# Designing a minibinder for a SUF system NifU family Fe-S cluster assembly protein

Target, from Pseudomonadota: MNAEHIESAAELRELYRELILDHARKPRHFGQLRDATHSANGINPLCGDNLNLDLAVGDGIIRDAAFEATGCAISVASASLMTDTIIGRTDHDALQWSDRVTTSLTSEDDTDAGDLGKLAALMGVRQFPSRIKCATLAWHALRNALRHEKLPASTE

Starting minibinder: QEPNPDLTDPAAFRRWLELDEQIITAYEKRGGASESLLREFYDLAKENGLDQDVARTEAMLRRILQ

Predicted complex (target, then binder):
Amino acid sequence: MNAEHIESAAELRELYRELILDHARKPRHFGQLRDATHSANGINPLCGDNLNLDLAVGDGIIRDAAFEATGCAISVASASLMTDTIIGRTDHDALQWSDRVTTSLTSEDDTDAGDLGKLAALMGVRQFPSRIKCATLAWHALRNALRHEKLPASTE
Amino acid sequence: QEPNPDLTDPAAFRRWLELDEQIITAYEKRGGASESLLREFYDLAKENGLDQDVARTEAMLRRILQ
Repeated sequence: MNAEHIESAAELRELYRELILDHARKPRHFGQLRDATHSANGINPLCGDNLNLDLAVGDGIIRDAAFEATGCAISVASASLMTDTIIGRTDHDALQWSDRVTTSLTSEDDTDAGDLGKLAALMGVRQFPSRIKCATLAWHALRNALRHEKLPASTE
Repeated sequence: QEPNPDLTDPAAFRRWLELDEQIITAYEKRGGASESLLREFYDLAKENGLDQDVARTEAMLRRILQ
């Protein structure tokens, strides 16, 4: 992420809050793909989150992605940011992004998994254990979709 | 003045996450959350256009008002 004239950590955190809210209110790639090649469902029973992810993968590249979700705003924002990030990337790169994001959200150590770009906005939820599950759901669904898993992803 | 749209405000953002955590904890520990807690979260989510949070919380309120 390039926050052009961010002068302080407080300004960066404000931009991160704005980014989360924008993606929760106006999710990108919301819907279904007619020609999906890979799909997965993810469920977080405690929050009631339910997410369906469609991917169109060709020549090892994620050409398009779409999701539908019910549940909480954090899970929607995470899925929106995820689809916005992975379109145009190889399936291998997308799995690396999934590993970086989920590790950063769930790790006790302060391992910064490198430059997360806009996805750094999700790191504020680490303070709230139930929100971590909401934030990781889309990324688990991504992993399952790329590996052709038949069972719903779960954050339980 | 209009309701504060300001989940960009750090205290409001933290309150939003805290309320949701309290609701989840209440369901885990007690099988439900108080109407007042649900209404506070509902109002905050609605004022901020968080449609998924509104829908989820409305469903919870309907169950306790049956």

All structures and binding effects here are computational predictions, not experimental measurements.

## Leu17 to Val

How does mutating the binder's Leu17 to Val affect binding? Very negatively, the prediction says, compared with the parent (the best design so far). Leu17, in helix 1, rests against target Ile74, Phe128 and Arg131, whereas the mutant has no reliable placement. Valine may be too short for this largely hydrophobic patch, and it also suits helices less well.

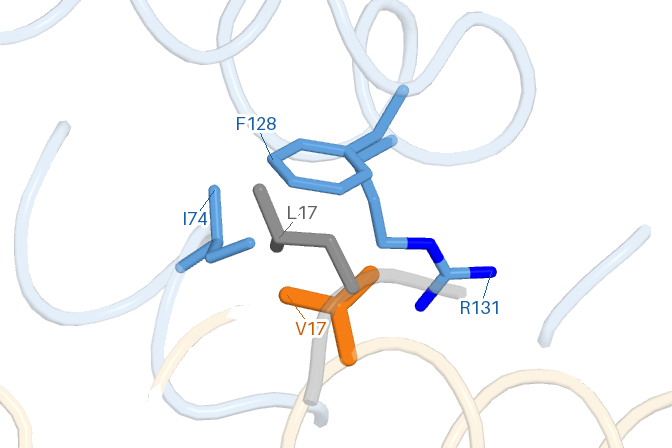
Leu17 to Val beside target Ile74, Phe128 and Arg131, with the old side chain gray, the new one orange and target residues blue. Only one of the repeated predictions is pictured each time, with dashes for its possible hydrogen bonds; the discussion ignores those that don't recur across predictions.

## Phe13 to Tyr

Would a Phe13 to Tyr mutant beat the parent? Yes, it is predicted to bind better, and it becomes the parent. In helix 1, Phe13 touches target Arg17 and Ile20, while tyrosine keeps only Arg17. Elsewhere, binder Arg14 gains a hydrogen bond to target Gln127 and binder Arg56 one to the target's Cys47 backbone, though binder Asn48 loses its side-chain bond to target Arg25. The benefit may come from a small resettling of the interface.

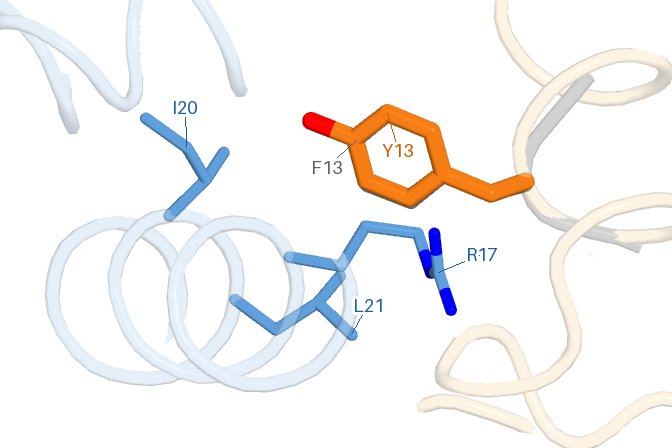
Phe13 to Tyr beside target Arg17, Ile20 and Leu21.

## Tyr13 to Gln and Leu17 to Trp

Is pairing Tyr13 to Gln with Leu17 to Trp harmful or helpful? Very harmful, in the model. The parent's Tyr13 meets target Arg17, and its Leu17 meets target Ile74 and Phe128; the mutant cannot be placed with confidence. Losing a ring or crowding the patch could each be responsible.

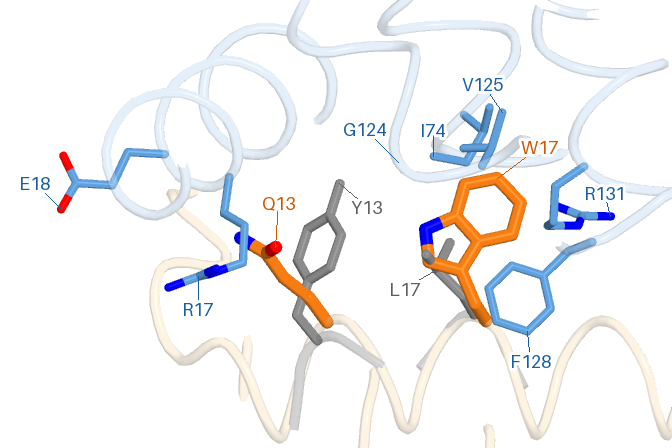
Tyr13 to Gln and Leu17 to Trp, overlaid on the parent's pose, near target Arg17, Ile74 and Phe128.

## Leu7 to Val

How does Leu7 to Val look for binding? Poor: predicted binding deteriorates sharply. From the binder's opening loop, Leu7 leans on target Leu21. With valine no dependable complex emerges, perhaps because the shorter side chain cannot maintain that hydrophobic contact.

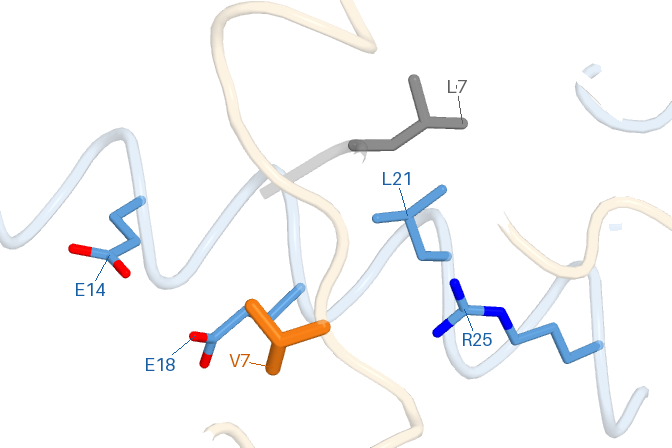
Leu7 to Val, overlaid on the parent's pose, near target Glu18 and Leu21.

## Asp53 to Glu

Should Asp53 to Glu be considered a downgrade? Yes, a large predicted one. Asp53, in helix 3, touches target Ala73 and hydrogen-bonds to its backbone. Glutamate keeps both interactions, touches target Cys72 and bonds backbone to backbone with target Gly71. Binder Asn48 and Leu50 also gain contacts, but binder Thr8 and Gln52 lose hydrogen bonds to target Arg17 and Ala69, respectively. The longer side chain may shift the binder out of register.

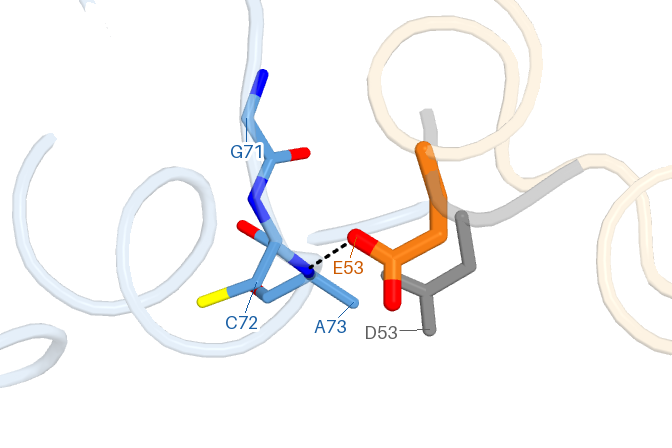
Asp53 to Glu beside target Gly71, Cys72 and Ala73.

## Pro10 to Asn and Tyr13 to Phe

What is the impact of Pro10 to Asn with Tyr13 to Phe? Negative, by prediction. In helix 1, Asn10 keeps proline's contact with target Arg17 and adds a hydrogen bond to it. Phe13 regains target Ile20, but binder Arg56 loses its bond to target Cys47. Undoing the earlier tyrosine gain could explain the decline, so asparagine is not necessarily at fault.

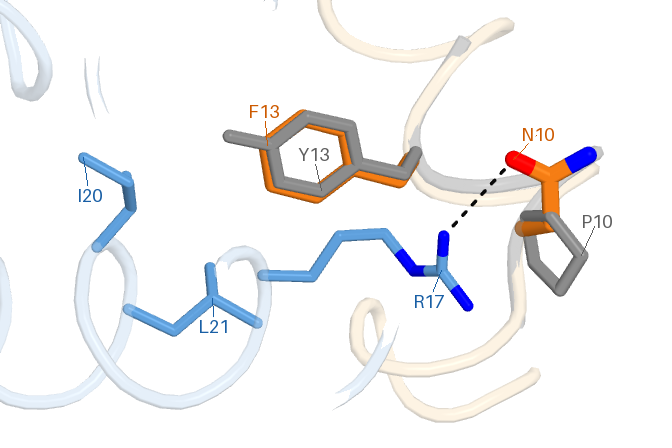
Pro10 to Asn and Tyr13 to Phe beside target Arg17, Ile20 and Leu21.

## Tyr13 to Arg and Asn48 to Asp

If built, would a mutant with Tyr13 to Arg and Asn48 to Asp outdo the parent? No, it is expected to fall far short. The parent's Tyr13 lies against target Arg17, and the backbone of its Asn48, in helix 2, hydrogen-bonds to target Arg25. The mutant's position is uncertain. Arg13 might repel target Arg17, but this pair cannot separate the two effects.

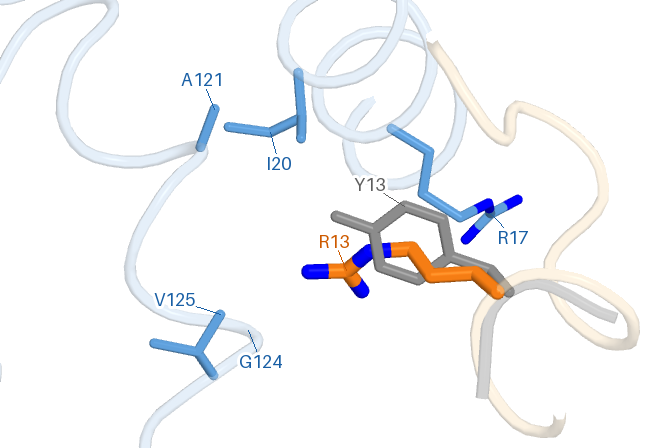
Tyr13 to Arg, overlaid on the parent's pose, near target Arg17 and Ile20.

## Arg56 to Tyr

Does Arg56 to Tyr hurt or help? It hurts modelled binding badly. Arg56, in helix 3, touches target Cys72 and hydrogen-bonds to the target's Cys47 backbone. Tyrosine merely touches Cys47, and binder Thr8 loses contact with target Glu18. Arginine's reach and hydrogen bonding seem to outweigh the cost of sitting near the like-charged target Arg131.

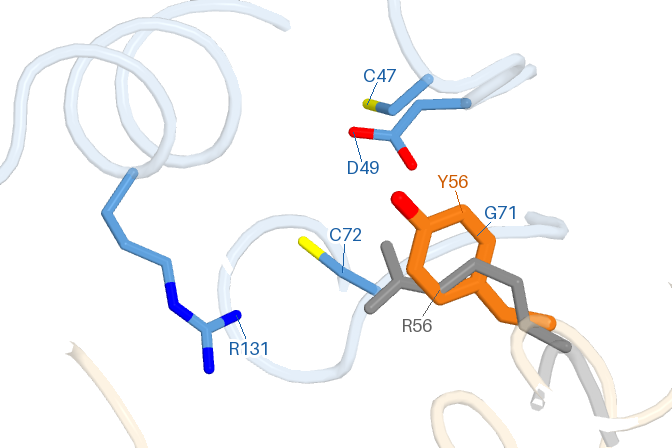
Arg56 to Tyr beside target Cys47, Cys72 and Arg131.

## Ala26 to Leu and Leu50 to Tyr

How do Ala26 to Leu and Leu50 to Tyr look together? Poor, with a steep predicted decline. Ala26, in helix 1, has no lasting target contact, while Leu50, in a loop, touches target Ala73. The mutant finds no trustworthy binding position. Added bulk could disturb either the interface or the binder's own fold.

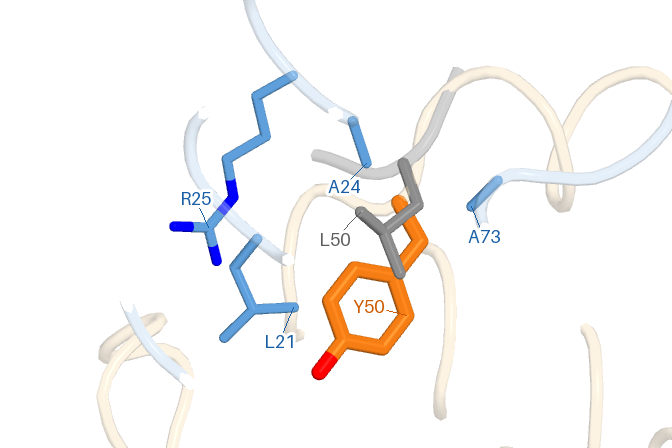
Leu50 to Tyr, overlaid on the parent's pose, near target Ala24, Arg25 and Ala73.

## Asn48 to Asp

Is Asn48 to Asp alone a step down? Yes, a big one in the prediction, so it could account for the earlier double mutant's result. Asn48 bonds to target Arg25 through its backbone, which aspartate shares, and a negative charge might seem to suit arginine. Yet no reliable pose forms, and the contacts do not explain why.

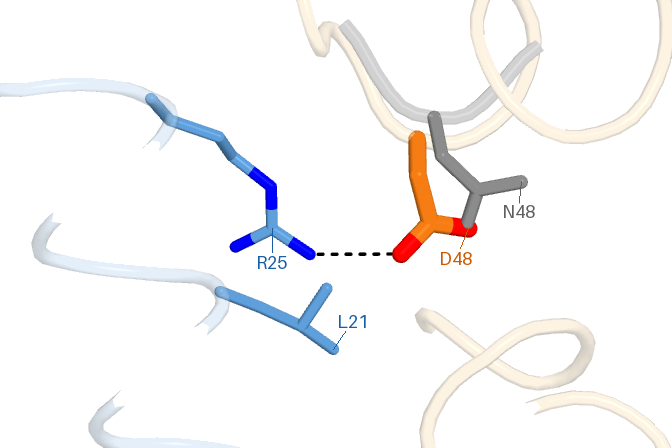
Asn48 to Asp beside target Leu21 and Arg25.

## Glu18 to Tyr and Arg56 to Tyr

How would you describe the effect of Glu18 to Tyr with Arg56 to Tyr? Strongly negative, as computed. The parent's Glu18, in helix 1, touches target Phe128, and its Arg56 bonds to target Cys47; the mutant has no settled placement. Since Arg56 to Tyr is already very costly alone, little can be concluded about Tyr18.

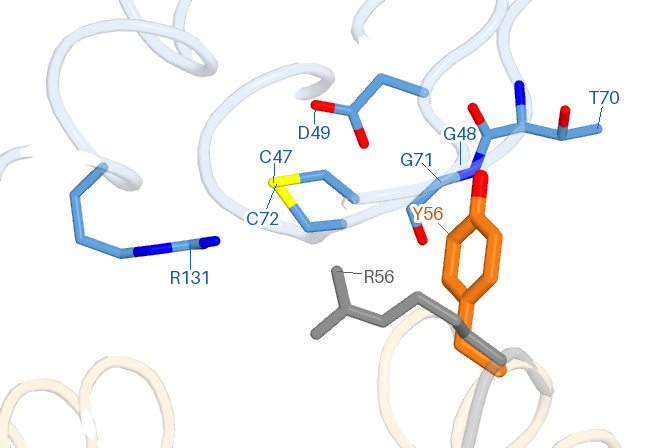
Arg56 to Tyr, overlaid on the parent's pose, near target Cys47, Cys72 and Arg131.

## Glu28 to Tyr

Would Glu28 to Tyr surpass the parent? Probably not; they are predicted to be about even, and the parent stays. Glu28, in helix 1, touches target Leu46, but Tyr28 meets target Arg17, Ile20, Ile74 and Phe128. The binder has adopted a different pose, so these contacts are not simply additions to the old interface.

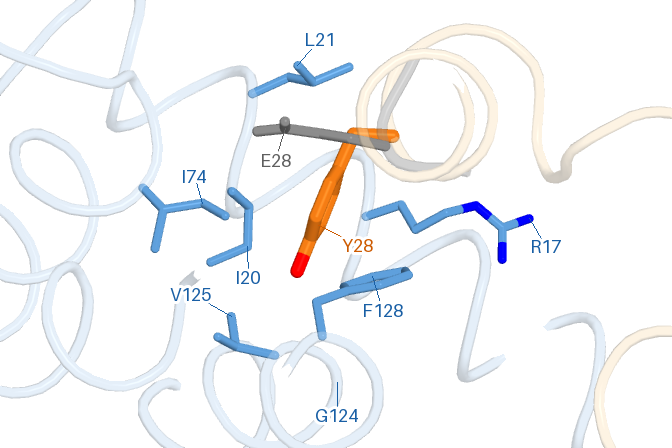
Glu28 to Tyr, with the old binder overlaid on the new pose, near target Arg17, Ile20, Ile74 and Phe128.

## Arg14 to Tyr and Asp20 to Ser

Are Arg14 to Tyr and Asp20 to Ser jointly harmful or helpful? Severely harmful, the model suggests. In the parent's helix 1, Arg14 hydrogen-bonds to target Gln127 and Asp20 forms a salt bridge with target Arg131. The mutant cannot be reliably positioned. Losing the charge pair is a plausible cause, though neither mutation is tested alone.

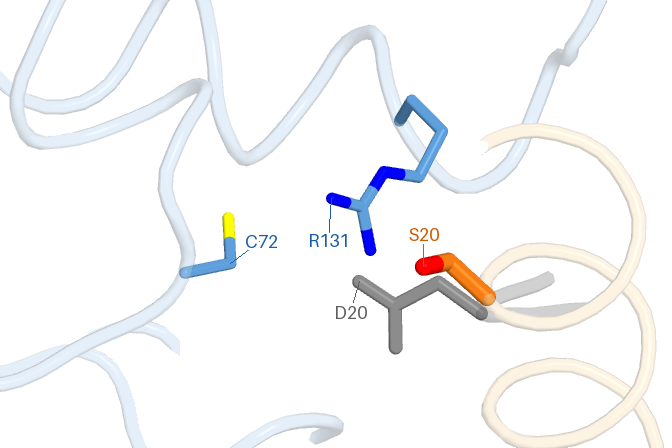
Asp20 to Ser beside target Cys72 and Arg131.

## Leu17 to Phe

How does Leu17 to Phe look? Unfavorable, as predicted binding weakens. The ring keeps leucine's contacts with target Ile74 and Phe128 and adds Val125 and Arg131. However, binder Arg14 and Arg56 lose their hydrogen bonds to target Gln127 and Cys47. With smaller valine also faring poorly, this patch seems to select for leucine's size and shape.

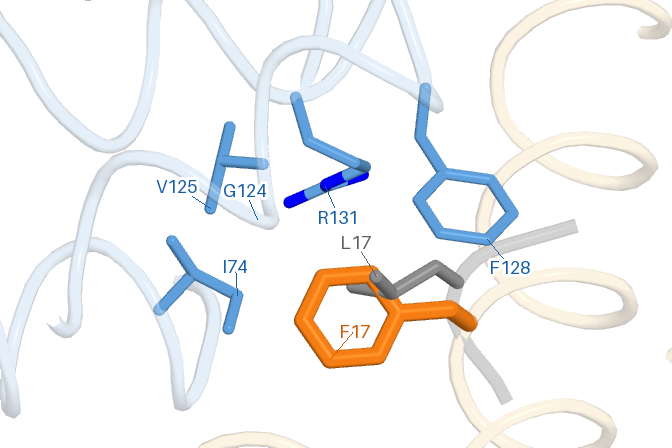
Leu17 to Phe beside target Ile74, Val125, Phe128 and Arg131.

## Tyr13 to Ser

Does Tyr13 to Ser count as a downgrade? Yes, a major predicted one. Tyrosine lies against target Arg17, while the serine mutant yields no convincing complex. A hydroxyl alone seems insufficient: of the residues tried here, only the aromatic ones accompany a well-defined pose.

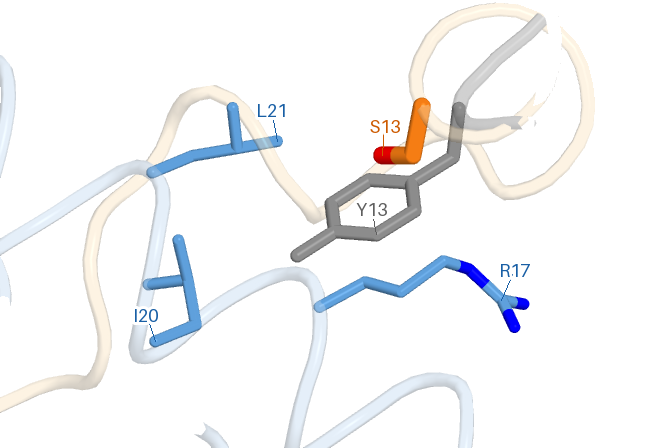
Tyr13 to Ser, overlaid on the parent's pose, near target Arg17, Ile20 and Leu21.

## Leu7 to Trp

What does Leu7 to Trp do to binding? Its predicted effect is strongly negative. Leucine's contact with target Leu21 gives way to an uncertain placement, as with valine. A smaller and a larger hydrophobic residue both do poorly, suggesting that fit matters more than oiliness.

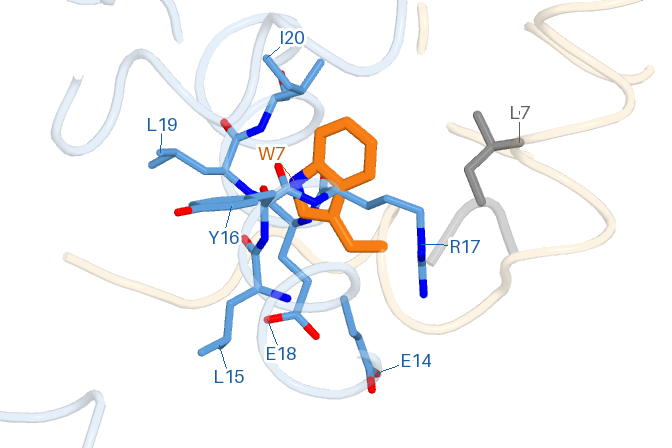
Leu7 to Trp, overlaid on the parent's pose, near target Arg17, Glu18 and Ile20.

## Arg14 to Glu and Gln52 to Ile

Would Arg14 to Glu with Gln52 to Ile beat the parent? Yes, according to the prediction, and both are carried forward. Arg14's hydrogen bond to target Gln127 is replaced by Glu14 only grazing target Gln127 and Phe128. In helix 3, Gln52 touches target Val76 and bonds to the backbone of target Ala69 and Gly71; Ile52 instead nestles against target Gly71, Cys72 and Val76. Hydrophobic packing may suit that surface, and glutamate may suit an arginine-bearing target face, but neither mutation can claim the credit alone.

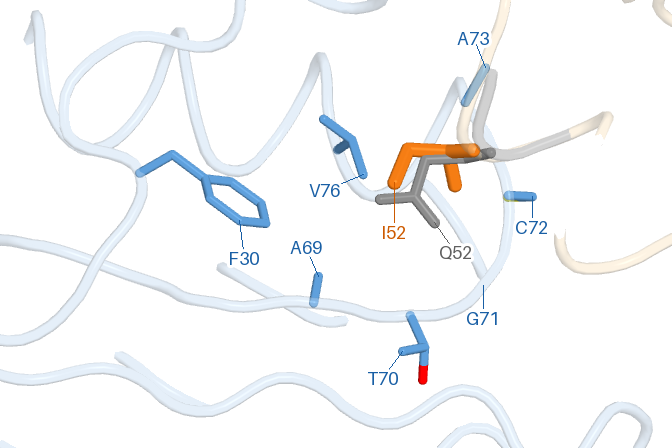
Gln52 to Ile beside target Ala69, Gly71, Cys72 and Val76.

## Glu21 to Ala

Is Glu21 to Ala harmful or helpful? Helpful, as modelled, and this mutant becomes the parent. Glu21, in helix 1, touches target Phe128 and hydrogen-bonds to the side chain and backbone of target Ser130. Alanine gives up those bonds and touches target Phe128 and Arg131. Binder Ile24 also loses Ser130, but the binder's Leu17 backbone now bonds to target Arg131, and binder Arg56 is no longer close to that like charge. The small, helix-friendly residue may leave room for Arg131 to settle.

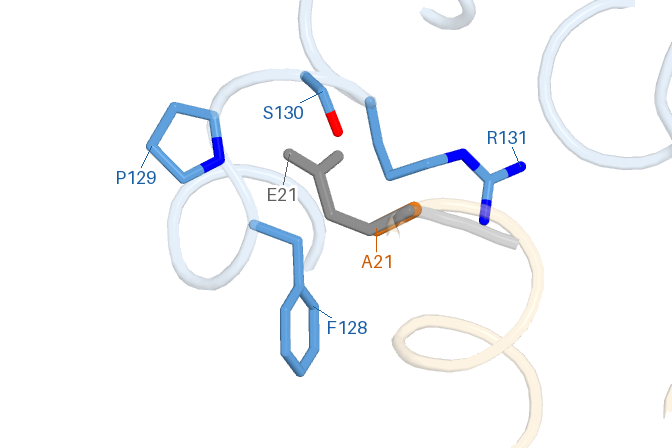
Glu21 to Ala beside target Phe128, Ser130 and Arg131.

## Pro10 to Arg

How does Pro10 to Arg look for binding? Poor: computed binding falls sharply. Pro10 sits against target Arg17, and the mutant has no dependable pose. Repulsion between the arginines, or losing proline's rigidity early in the helix, could contribute.

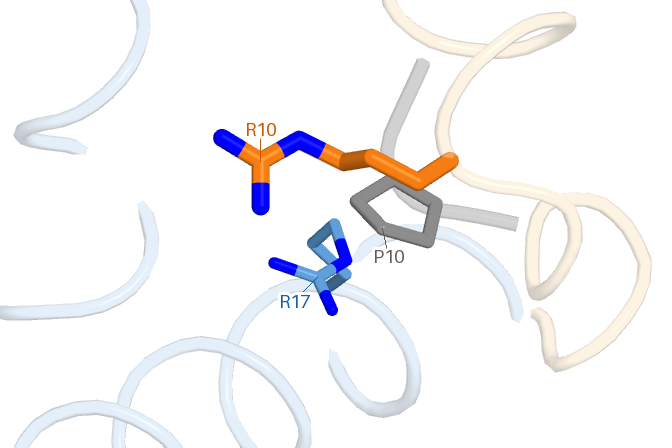
Pro10 to Arg, overlaid on the parent's pose, beside target Arg17.

## What this target wants from a binder

The best design carries Phe13 to Tyr, Arg14 to Glu, Glu21 to Ala and Gln52 to Ile. It is predicted to bind far better than the start, with a confidently modelled interface.

Final minibinder: QEPNPDLTDPAAYERWLELDAQIITAYEKRGGASESLLREFYDLAKENGLDIDVARTEAMLRRILQ

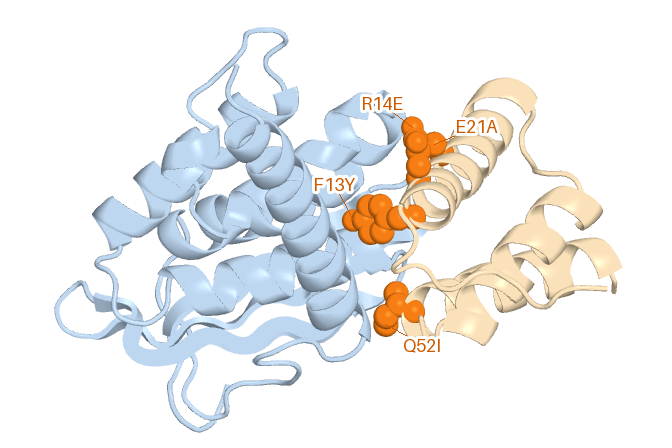
The whole final complex, with the target pale blue, the binder pale orange and side chains that differ from the start as orange spheres.

The predictions favor a closely fitted hydrophobic face: binder Leu7 on target Leu21, Tyr13 on target Arg17, Ile20 and Leu21, and Leu17 on target Ile74 and Phe128. Binder Trp16 and Ile24, never varied, extend this face to target Ala73 and Leu46, respectively. Small alanine is preferred to glutamate at binder position 21, and Ile52 on target Val76 is favored in combination with Glu14.

Among polar contacts, they favor keeping binder Asn48 by target Arg25, short Asp53 at the target's Ala73 backbone and long Arg56 at its Cys47 backbone. Binder Asp20's salt bridge to target Arg131 also looks worth keeping, on weaker evidence.

The predictions argue against resizing either binder leucine at 7 or 17, removing the ring at 13, placing arginine at 10 or aspartate at 48, lengthening Asp53, or putting tyrosine at 56. Extra contacts alone are a poor guide, since both retained steps after Tyr13 give up side-chain hydrogen bonds and still improve predicted binding.